# Response regulatory domain-containing protein (Terrabacteria group): minibinder notes

Target sequence: MSNKSILLIEYEANMREVLYISLTEIGGWKVTLADSIQKGIDLFMAIRPNAILLDTSTPETDALIFIEQLKQYSISQCIPILLITARASWFTPKELQQMGFAGAITKPFNPSTLPTQLSQLLGWSNNHVDH

Starting design: DEEEIREVVSQNYTVIKLMLRRAKDPKDRADAVAFAFAMILSSAFGDDEEDYEEYEEEFEEFIEEMAELVDVDEEELRDEFIEFMKEVRR

Backbone model:
Amino acid sequence: MSNKSILLIEYEANMREVLYISLTEIGGWKVTLADSIQKGIDLFMAIRPNAILLDTSTPETDALIFIEQLKQYSISQCIPILLITARASWFTPKELQQMGFAGAITKPFNPSTLPTQLSQLLGWSNNHVDH
Amino acid sequence: DEEEIREVVSQNYTVIKLMLRRAKDPKDRADAVAFAFAMILSSAFGDDEEDYEEYEEEFEEFIEEMAELVDVDEEELRDEFIEFMKEVRR
Repeated sequence: MSNKSILLIEYEANMREVLYISLTEIGGWKVTLADSIQKGIDLFMAIRPNAILLDTSTPETDALIFIEQLKQYSISQCIPILLITARASWFTPKELQQMGFAGAITKPFNPSTLPTQLSQLLGWSNNHVDH
Repeated sequence: DEEEIREVVSQNYTVIKLMLRRAKDPKDRADAVAFAFAMILSSAFGDDEEDYEEYEEEFEEFIEEMAELVDVDEEELRDEFIEFMKEVRR
């Protein structure tokens, strides 16, 4: 059983469900769902996840504002934030890191391989197990 | 390539089945399958929306198979799928 936990911030219900199933059933991770930025911040303080996954298509989402709000809490400096976005190719990995993000996942994605992609971006080795 | 598309869809049958199990009524089931299918196929087609049109015959075969699998009307599933093809790239 994986000890990793993910806070997923995703407003759109179908996308949230696809992601939840991919990450829990295929990735083996514990996933906490937030359907808004504010809910995500509240849950972050309560659960202290190992990573945050943020979909930039959420209405009025400003990923930089989200990071700025999290900087108020010292623990946030240790928690990687990954973006889910249709525009991942607009940024280099260096640009994402300078903005405060550990990386990005491009939409559309393959739900069966998403956990492997996430493990590689996050450096998590225990979920490369076994197909 | 038709074989590659079928393989990607097959890889994701577990996701589709689990979305169906979690859906609470028939409309939610149709939405779930249409969205998952749109995401899965779009990931196989890459960045070019015209690839979808090139494979229209394969698309209709998949719609027919999925509608039978989830016991919903083909036209309803097709309409939802087309809407979601736009949304998964947003």

Every structure and outcome on this page is a prediction model's view of the interface, not a laboratory measurement.

## Helix 1: N12, V15, M19 and R22

The first mutant carried three substitutions: N12->Y, V15->I and M19->S. In the starting design, the N12 side chain hydrogen-bonded to target N110 and to the backbone of target S112. V15 rested against target I21 and P111, and M19 covered target E17, V18 and I21. Introduced into the running best, the trio was predicted to produce a large loss in binding to the target. The model found no dependable placement for it, so there were no new contacts to read. Serine is probably too small and polar to replace M19 on this surface, but the three changes were not separated. The starting design stayed the running best.

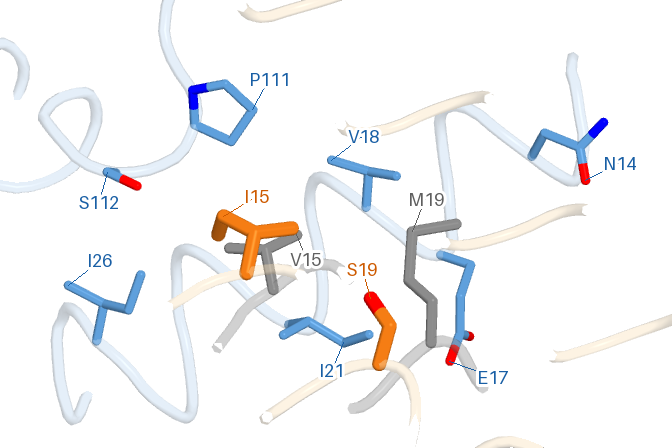
Close-up of V15->I and M19->S with target N14, E17, V18, I21, I26, P111 and S112; the old side chains are gray, the new ones orange and the target's residues blue. Only one of the repeated predictions is pictured each time, with dashes for its possible hydrogen bonds; the text counts only contacts that most of the models share.

The next mutant paired M19->K with V88->Q. M19 still covered target E17, V18 and I21, while V88, on helix 4, only grazed target K107 and P108. Should this pair be adopted, the target was predicted to be held far more weakly. Again no reliable pose emerged. A likely factor is the charge that lysine brings to a spot where M19 had met nonpolar V18 and I21, though V88->Q may have contributed. The pair was dropped.

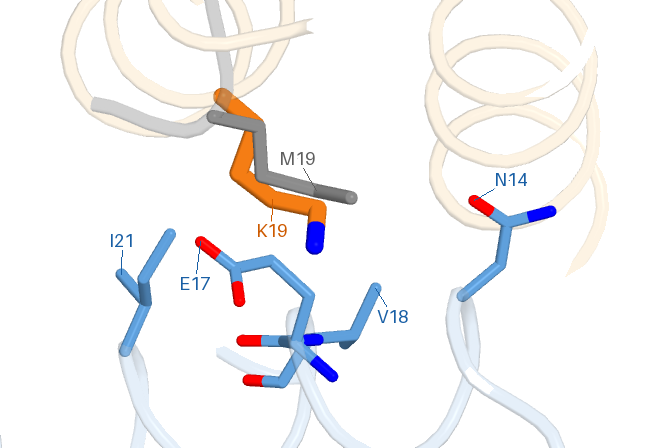
Close-up of M19->K, laid onto the earlier design's pose, with target N14, E17, V18 and I21.

Another mutant combined N12->R, R22->I and S42->M. N12 supplied the hydrogen bonds to target N110 and S112. R22 lay along target E17, Y20 and I21 and formed a salt bridge with E17, and S42, on helix 2, touched target P108. The triple variant, set against the running best, was predicted to be a much weaker binder of the target. Its pose could not be trusted. Isoleucine has no charge with which to keep the salt bridge to E17, which may be part of the cause, but the result belongs to all three substitutions. None was kept.

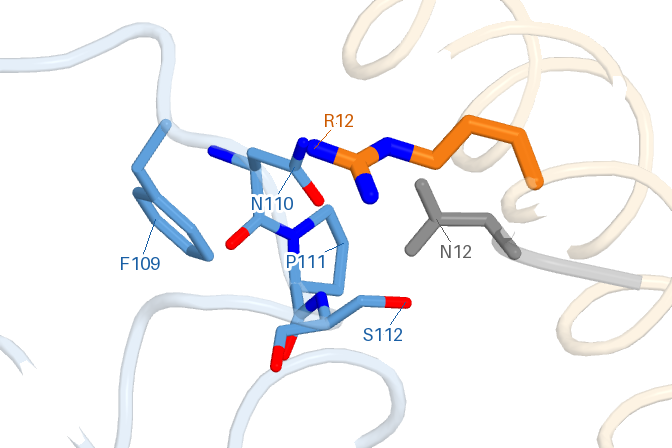
Close-up of N12->R, laid onto the earlier design's pose, with target F109, N110, P111 and S112.

## The rim near target N14: V8 and A32

V8->L and A32->L were tried together. V8, on helix 1, made marginal contact with target N110, and A32, on helix 2, did the same with target N14. Annotation for the pair: predicted affinity-neutral. L8 touched N110 no more than V8 had, while L32 now lay against target N14 and E17. V15 gained contact with target I26, and binder E87 no longer sat close to the like-charged target E12. The added contact was probably too peripheral, or too polar in its surroundings, to matter much. The running best was unchanged.

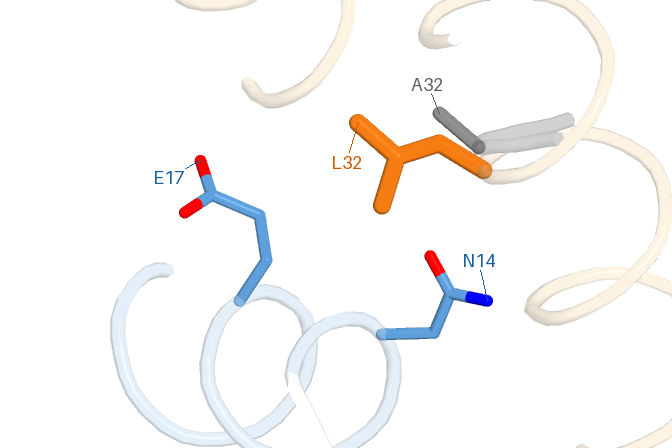
Close-up of A32->L with target N14 and E17.

## Helix 4 and the C-terminal end: F84 and R90

This mutant held F84->L and R90->Q. F84 had grazed target N14, and the backbone of R90 had hydrogen-bonded to target K107. Introduced into the running best, the pair was predicted to produce a large loss in binding to the target. Neither L84 nor Q90 kept a steady contact, and E87 moved away from target E12. Since R90 had bonded through its backbone, the change of side chain does not directly explain the lost bond, and these contacts alone do not account for so large a drop. The pair was not carried forward.

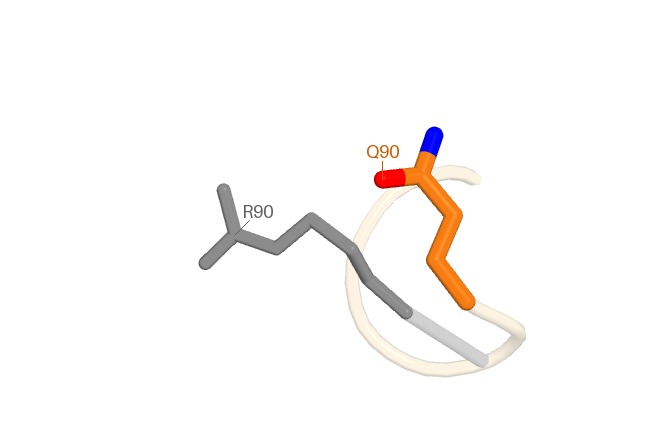
Close-up of R90->Q, with the old binder laid onto the new pose; no target residue is close enough to be drawn.

## Helix 2 against the target's P108-F109 loop: M39, S42, S43 and F35

Here T14->K, M39->L and S42->A were introduced together. T14, on helix 1, had no steady contact. M39 covered target M15, P108, F109 and P111, and S42 touched target P108. Should the trio be adopted, the target was predicted to be held more tightly. K14 reached the edge of target E25. L39 kept M15, P108 and F109, exchanging P111 for V18, and A42 stayed on P108, where S43 now rested too. Removing a polar hydroxyl beside a proline may have helped, but credit cannot be divided among the three. All were carried forward, making this mutant the running best.

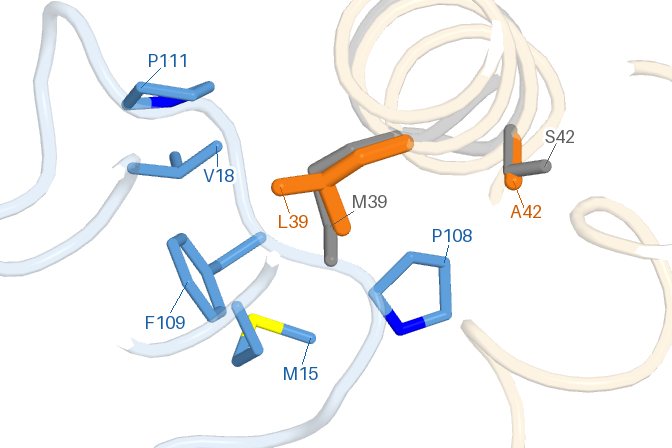
Close-up of M39->L and S42->A with target M15, V18, P108, F109 and P111.

On that background came F35->I with S43->G. F35 lay against target N14, M15 and V18, and S43 touched target P108, F109 and N110. The double variant, set against the running best, was predicted to be a much weaker binder of the target. No trustworthy pose was returned. Isoleucine lacks the broad aromatic ring of F35, and glycine has no side chain at all, so lost contact area is a reasonable guess for either site. Both were discarded.

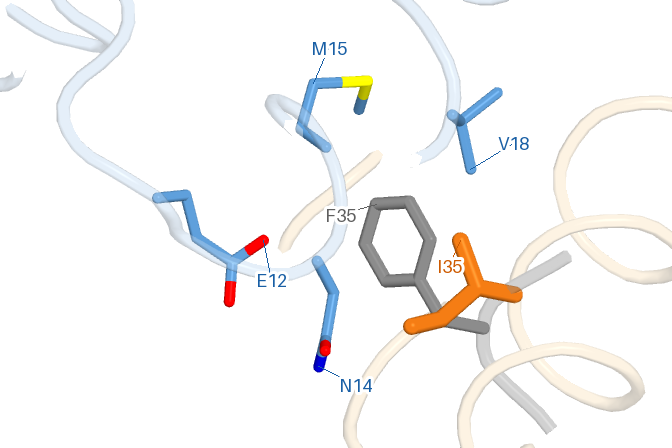
Close-up of F35->I with target E12, N14, M15 and V18.

## N12 and R89: opposite ends of the binder

N12->Y was tested with R89->K. N12 now rested against target P111 as well as hydrogen-bonding to N110 and the backbone of S112, and R89, on helix 4, lay against target P108. Annotation for the pair: predicted strongly affinity-reducing. Y12 had no steady contact, and K89 only brushed target A86 and P108. The salt bridge between R22 and target E17 disappeared, although Q11, V15 and L18 each picked up a contact. Tyrosine probably cannot replace the small amide of N12, but R89->K remains a possible contributor. The running best did not change.

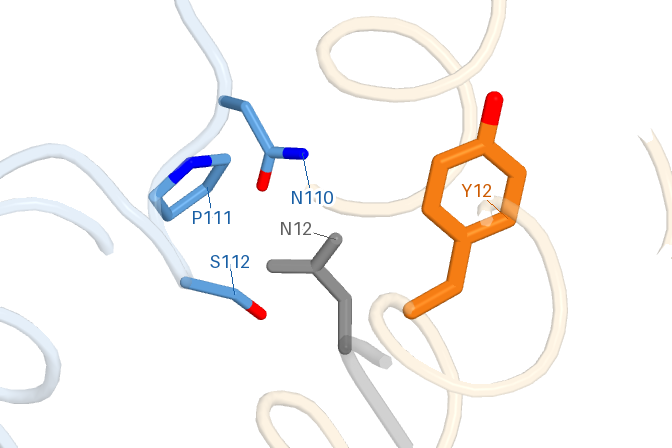
Close-up of N12->Y with target N110, P111 and S112.

## S43 and the C-terminal end

The next mutant joined S43->F, R89->M and R90->Q. S43 touched target P108, F109 and N110, R89 lay against P108, and the backbone of R90 bonded to K107. Introduced into the running best, the trio was predicted to produce no net change in binding to the target. F43 kept all three of the serine's neighbors. M89 lost its contact, Q90 only grazed target A86, and L39 let go of V18. An aromatic ring is plausibly at home beside P108 and F109, which may have offset losses at the end of the chain. The trio was not adopted.

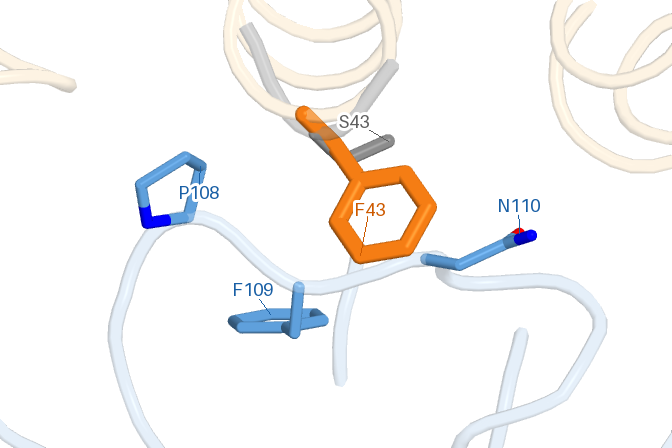
Close-up of S43->F with target P108, F109 and N110.

## The nonpolar center: V15 and I40

V15->L, A32->S and I40->M were then combined. V15 rested on target I21 and P111, A32 grazed N14, and I40, on helix 2, covered P111. Should the trio be adopted, the target was predicted to be held more weakly, a plain loss rather than a drastic one. L15 met S22, I26 and P111 but left I21, S32 grazed N14 and E17, and M40 hardly reached P111. Q11 lost its bond to N110, while M19 and R22 lost their packing against E17. The longer leucine may have disturbed a close fit, though the other two changes could share the blame. The running best stood.

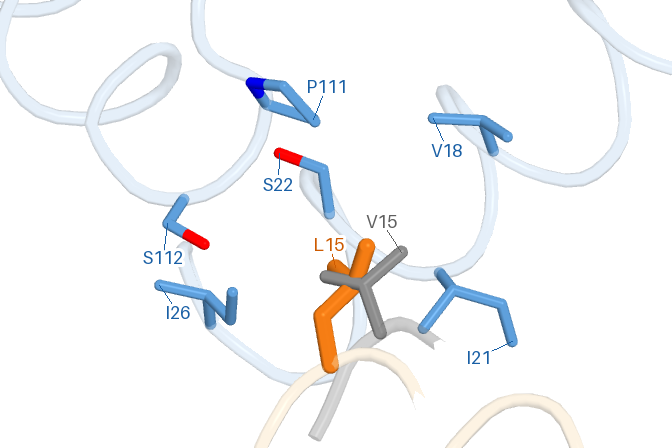
Close-up of V15->L with target V18, I21, S22, I26, P111 and S112.

## Away from the interface: I63 and E74

I63->L, on helix 3, and E74->V, on helix 4, were made at positions with no steady target contact. The double variant, set against the running best, was predicted to be a stronger binder of the target. Neither new residue touched the target. N12 gained a hydrogen bond to the side chain of S112, and R89 came away from P108. Any benefit must be indirect, perhaps through the binder's own packing, and the contacts do not show which substitution mattered. Both were carried forward in the new running best.

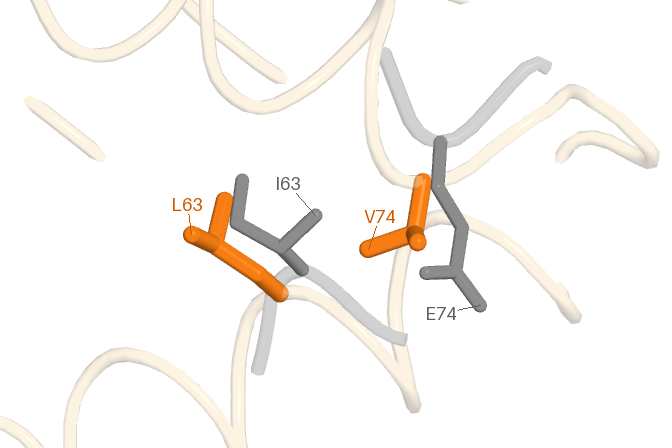
Close-up of I63->L and E74->V; no target residue is close enough to be drawn.

## Helix 2 again: D31 and L39

D31->G was paired with L39->A. D31 grazed target N14, whereas L39 covered target M15, V18, P108 and F109. Annotation for the pair: predicted strongly affinity-reducing. The model gave no pose worth reading. Alanine is probably too short to fill the nonpolar space L39 occupied, and glycine may have loosened the helix, so the cause stays shared. Both were rejected.

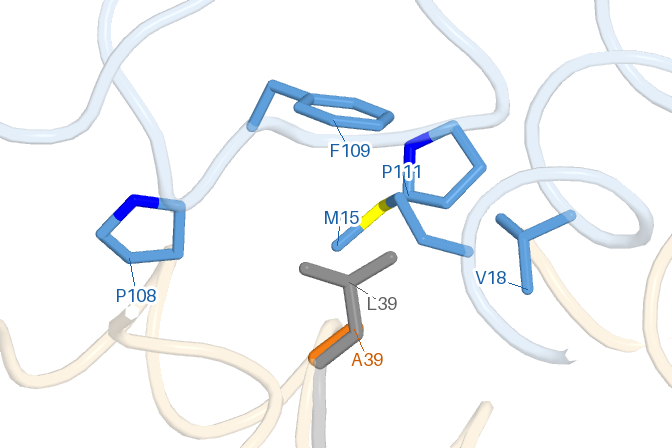
Close-up of L39->A with target M15, V18, P108, F109 and P111.

## Helix 1 again: N12 and M19

N12->W and M19->Y came together. N12 held target N110 and S112 by hydrogen bonds, and M19 covered E17, V18 and I21. Introduced into the running best, the pair was predicted to produce a large loss in binding to the target. No dependable pose resulted. Two bulky aromatic side chains probably fit poorly where a small amide and a flexible methionine had been, but the sites were not tested apart. The running best was retained.

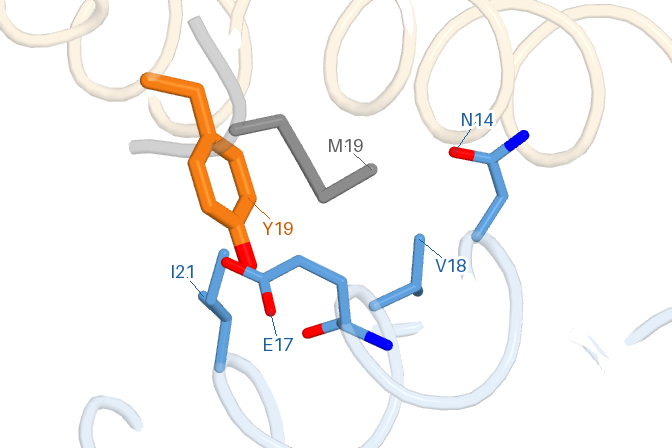
Close-up of M19->Y, laid onto the earlier design's pose, with target N14, E17, V18 and I21.

## The rim again: V8 and D31

V8->S was combined with D31->Y. V8 grazed target N110 and D31 grazed N14. Should the pair be adopted, the target was predicted to be held far more weakly. The pose was unreliable, and such slight starting contacts do not explain a drop of this size. Neither substitution was kept.

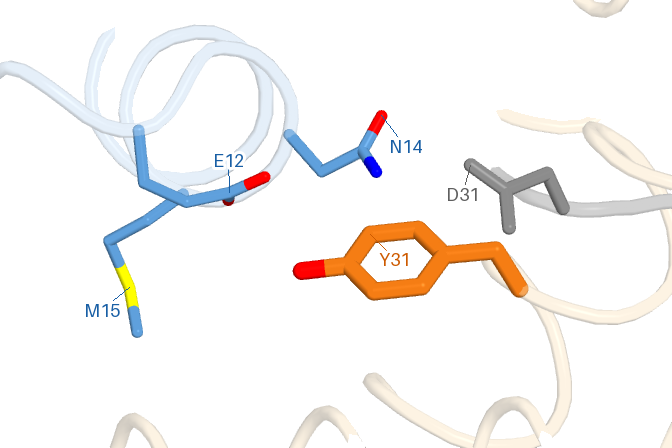
Close-up of D31->Y with target E12, N14 and M15.

## Polar contacts and S43: Q11, S43 and E80

This mutant carried Q11->E, S43->Y and E80->A. Q11 hydrogen-bonded to target N110, S43 touched P108, F109 and N110, and E80, on helix 4, touched nothing on the target. The triple variant, set against the running best, was predicted to be an equivalent binder of the target. E11 bonded to both N110 and S112, while N12 lost its bond to the S112 side chain. Y43 kept the serine's three neighbors, as might be expected of an aromatic residue beside proline and phenylalanine. The running best was left as it was.

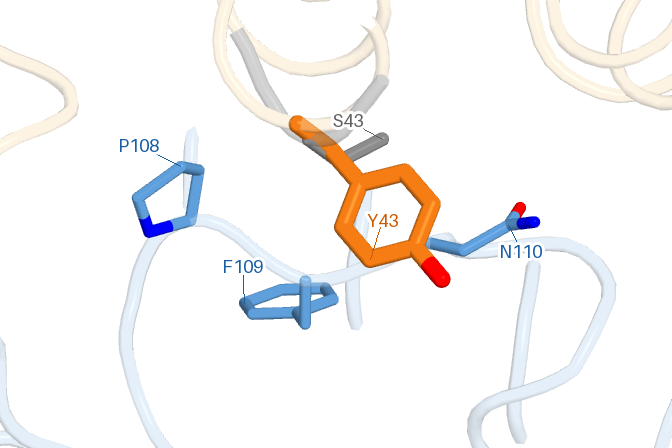
Close-up of S43->Y with target P108, F109 and N110.

## Helix 2 and the C-terminal end: D31, I40 and R90

D31->E, I40->L and R90->Q were tried together. D31 grazed target N14, I40 covered P111, and the backbone of R90 bonded to K107. Annotation for the trio: predicted strongly affinity-reducing. E31 gained a hydrogen bond and closer contact with N14, and L40 stayed on P111. Q90 merely grazed A86, and S43 lost N110. These modest changes do not explain the large loss. The trio was dropped.

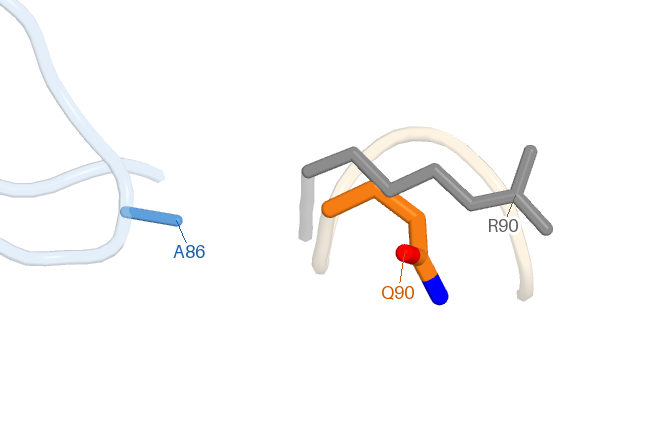
Close-up of R90->Q with target A86.

## The best design

The overall best was the starting design with T14->K, M39->L, S42->A, I63->L and E74->V. It was predicted to bind far more strongly than the start, with a confident interface.

Final sequence: DEEEIREVVSQNYKVIKLMLRRAKDPKDRADAVAFAFALILASAFGDDEEDYEEYEEEFEEFLEEMAELVDVDVEELRDEFIEFMKEVRR

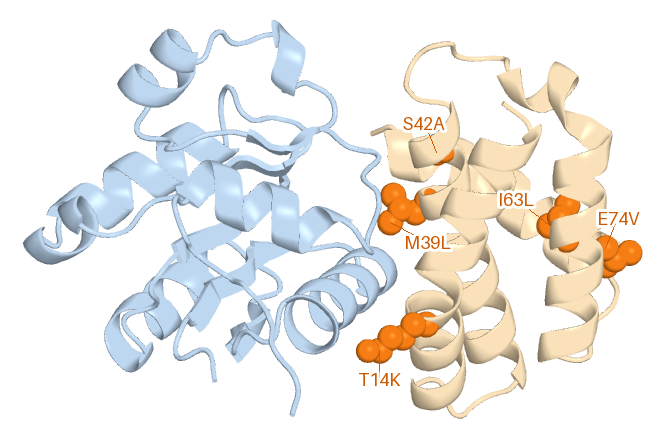
The whole final complex, with the target pale blue, the binder pale orange and the side chains that differ from the start shown as orange spheres.

## What this target wants from a binder

The predictions favor a nonpolar strip on helices 1 and 2. V15, L18 and M19 face the target's I21 region, F35 and L39 cover M15 and V18, and L39, I40 and A42 meet the P108-P111 loop. Medium-sized nonpolar side chains suit most of this strip, with an aromatic at F35. At position 39, leucine sat in the improved trio, while alanine appeared in a pair that lost heavily.

Polar groups are favored at the edges. N12 and Q11 bond to target N110 and S112, and R22 pairs its positive charge with E17. Tyrosine, arginine and tryptophan at N12 all came with large losses, as did serine, lysine and tyrosine at M19, so both residues are best kept. Each was changed alongside others, however, so the evidence is strong but not isolated.

Position 43 is more forgiving: phenylalanine and tyrosine both appeared in neutral mutants, while glycine appeared in a poor one. R90->Q occurred in one neutral mutant and two poor ones, so its own effect is unresolved. D31 is safest left alone, since all three replacements accompanied large losses that the contacts do not explain. Finally, I63 and E74 are a reminder that substitutions away from the target can still shift the prediction.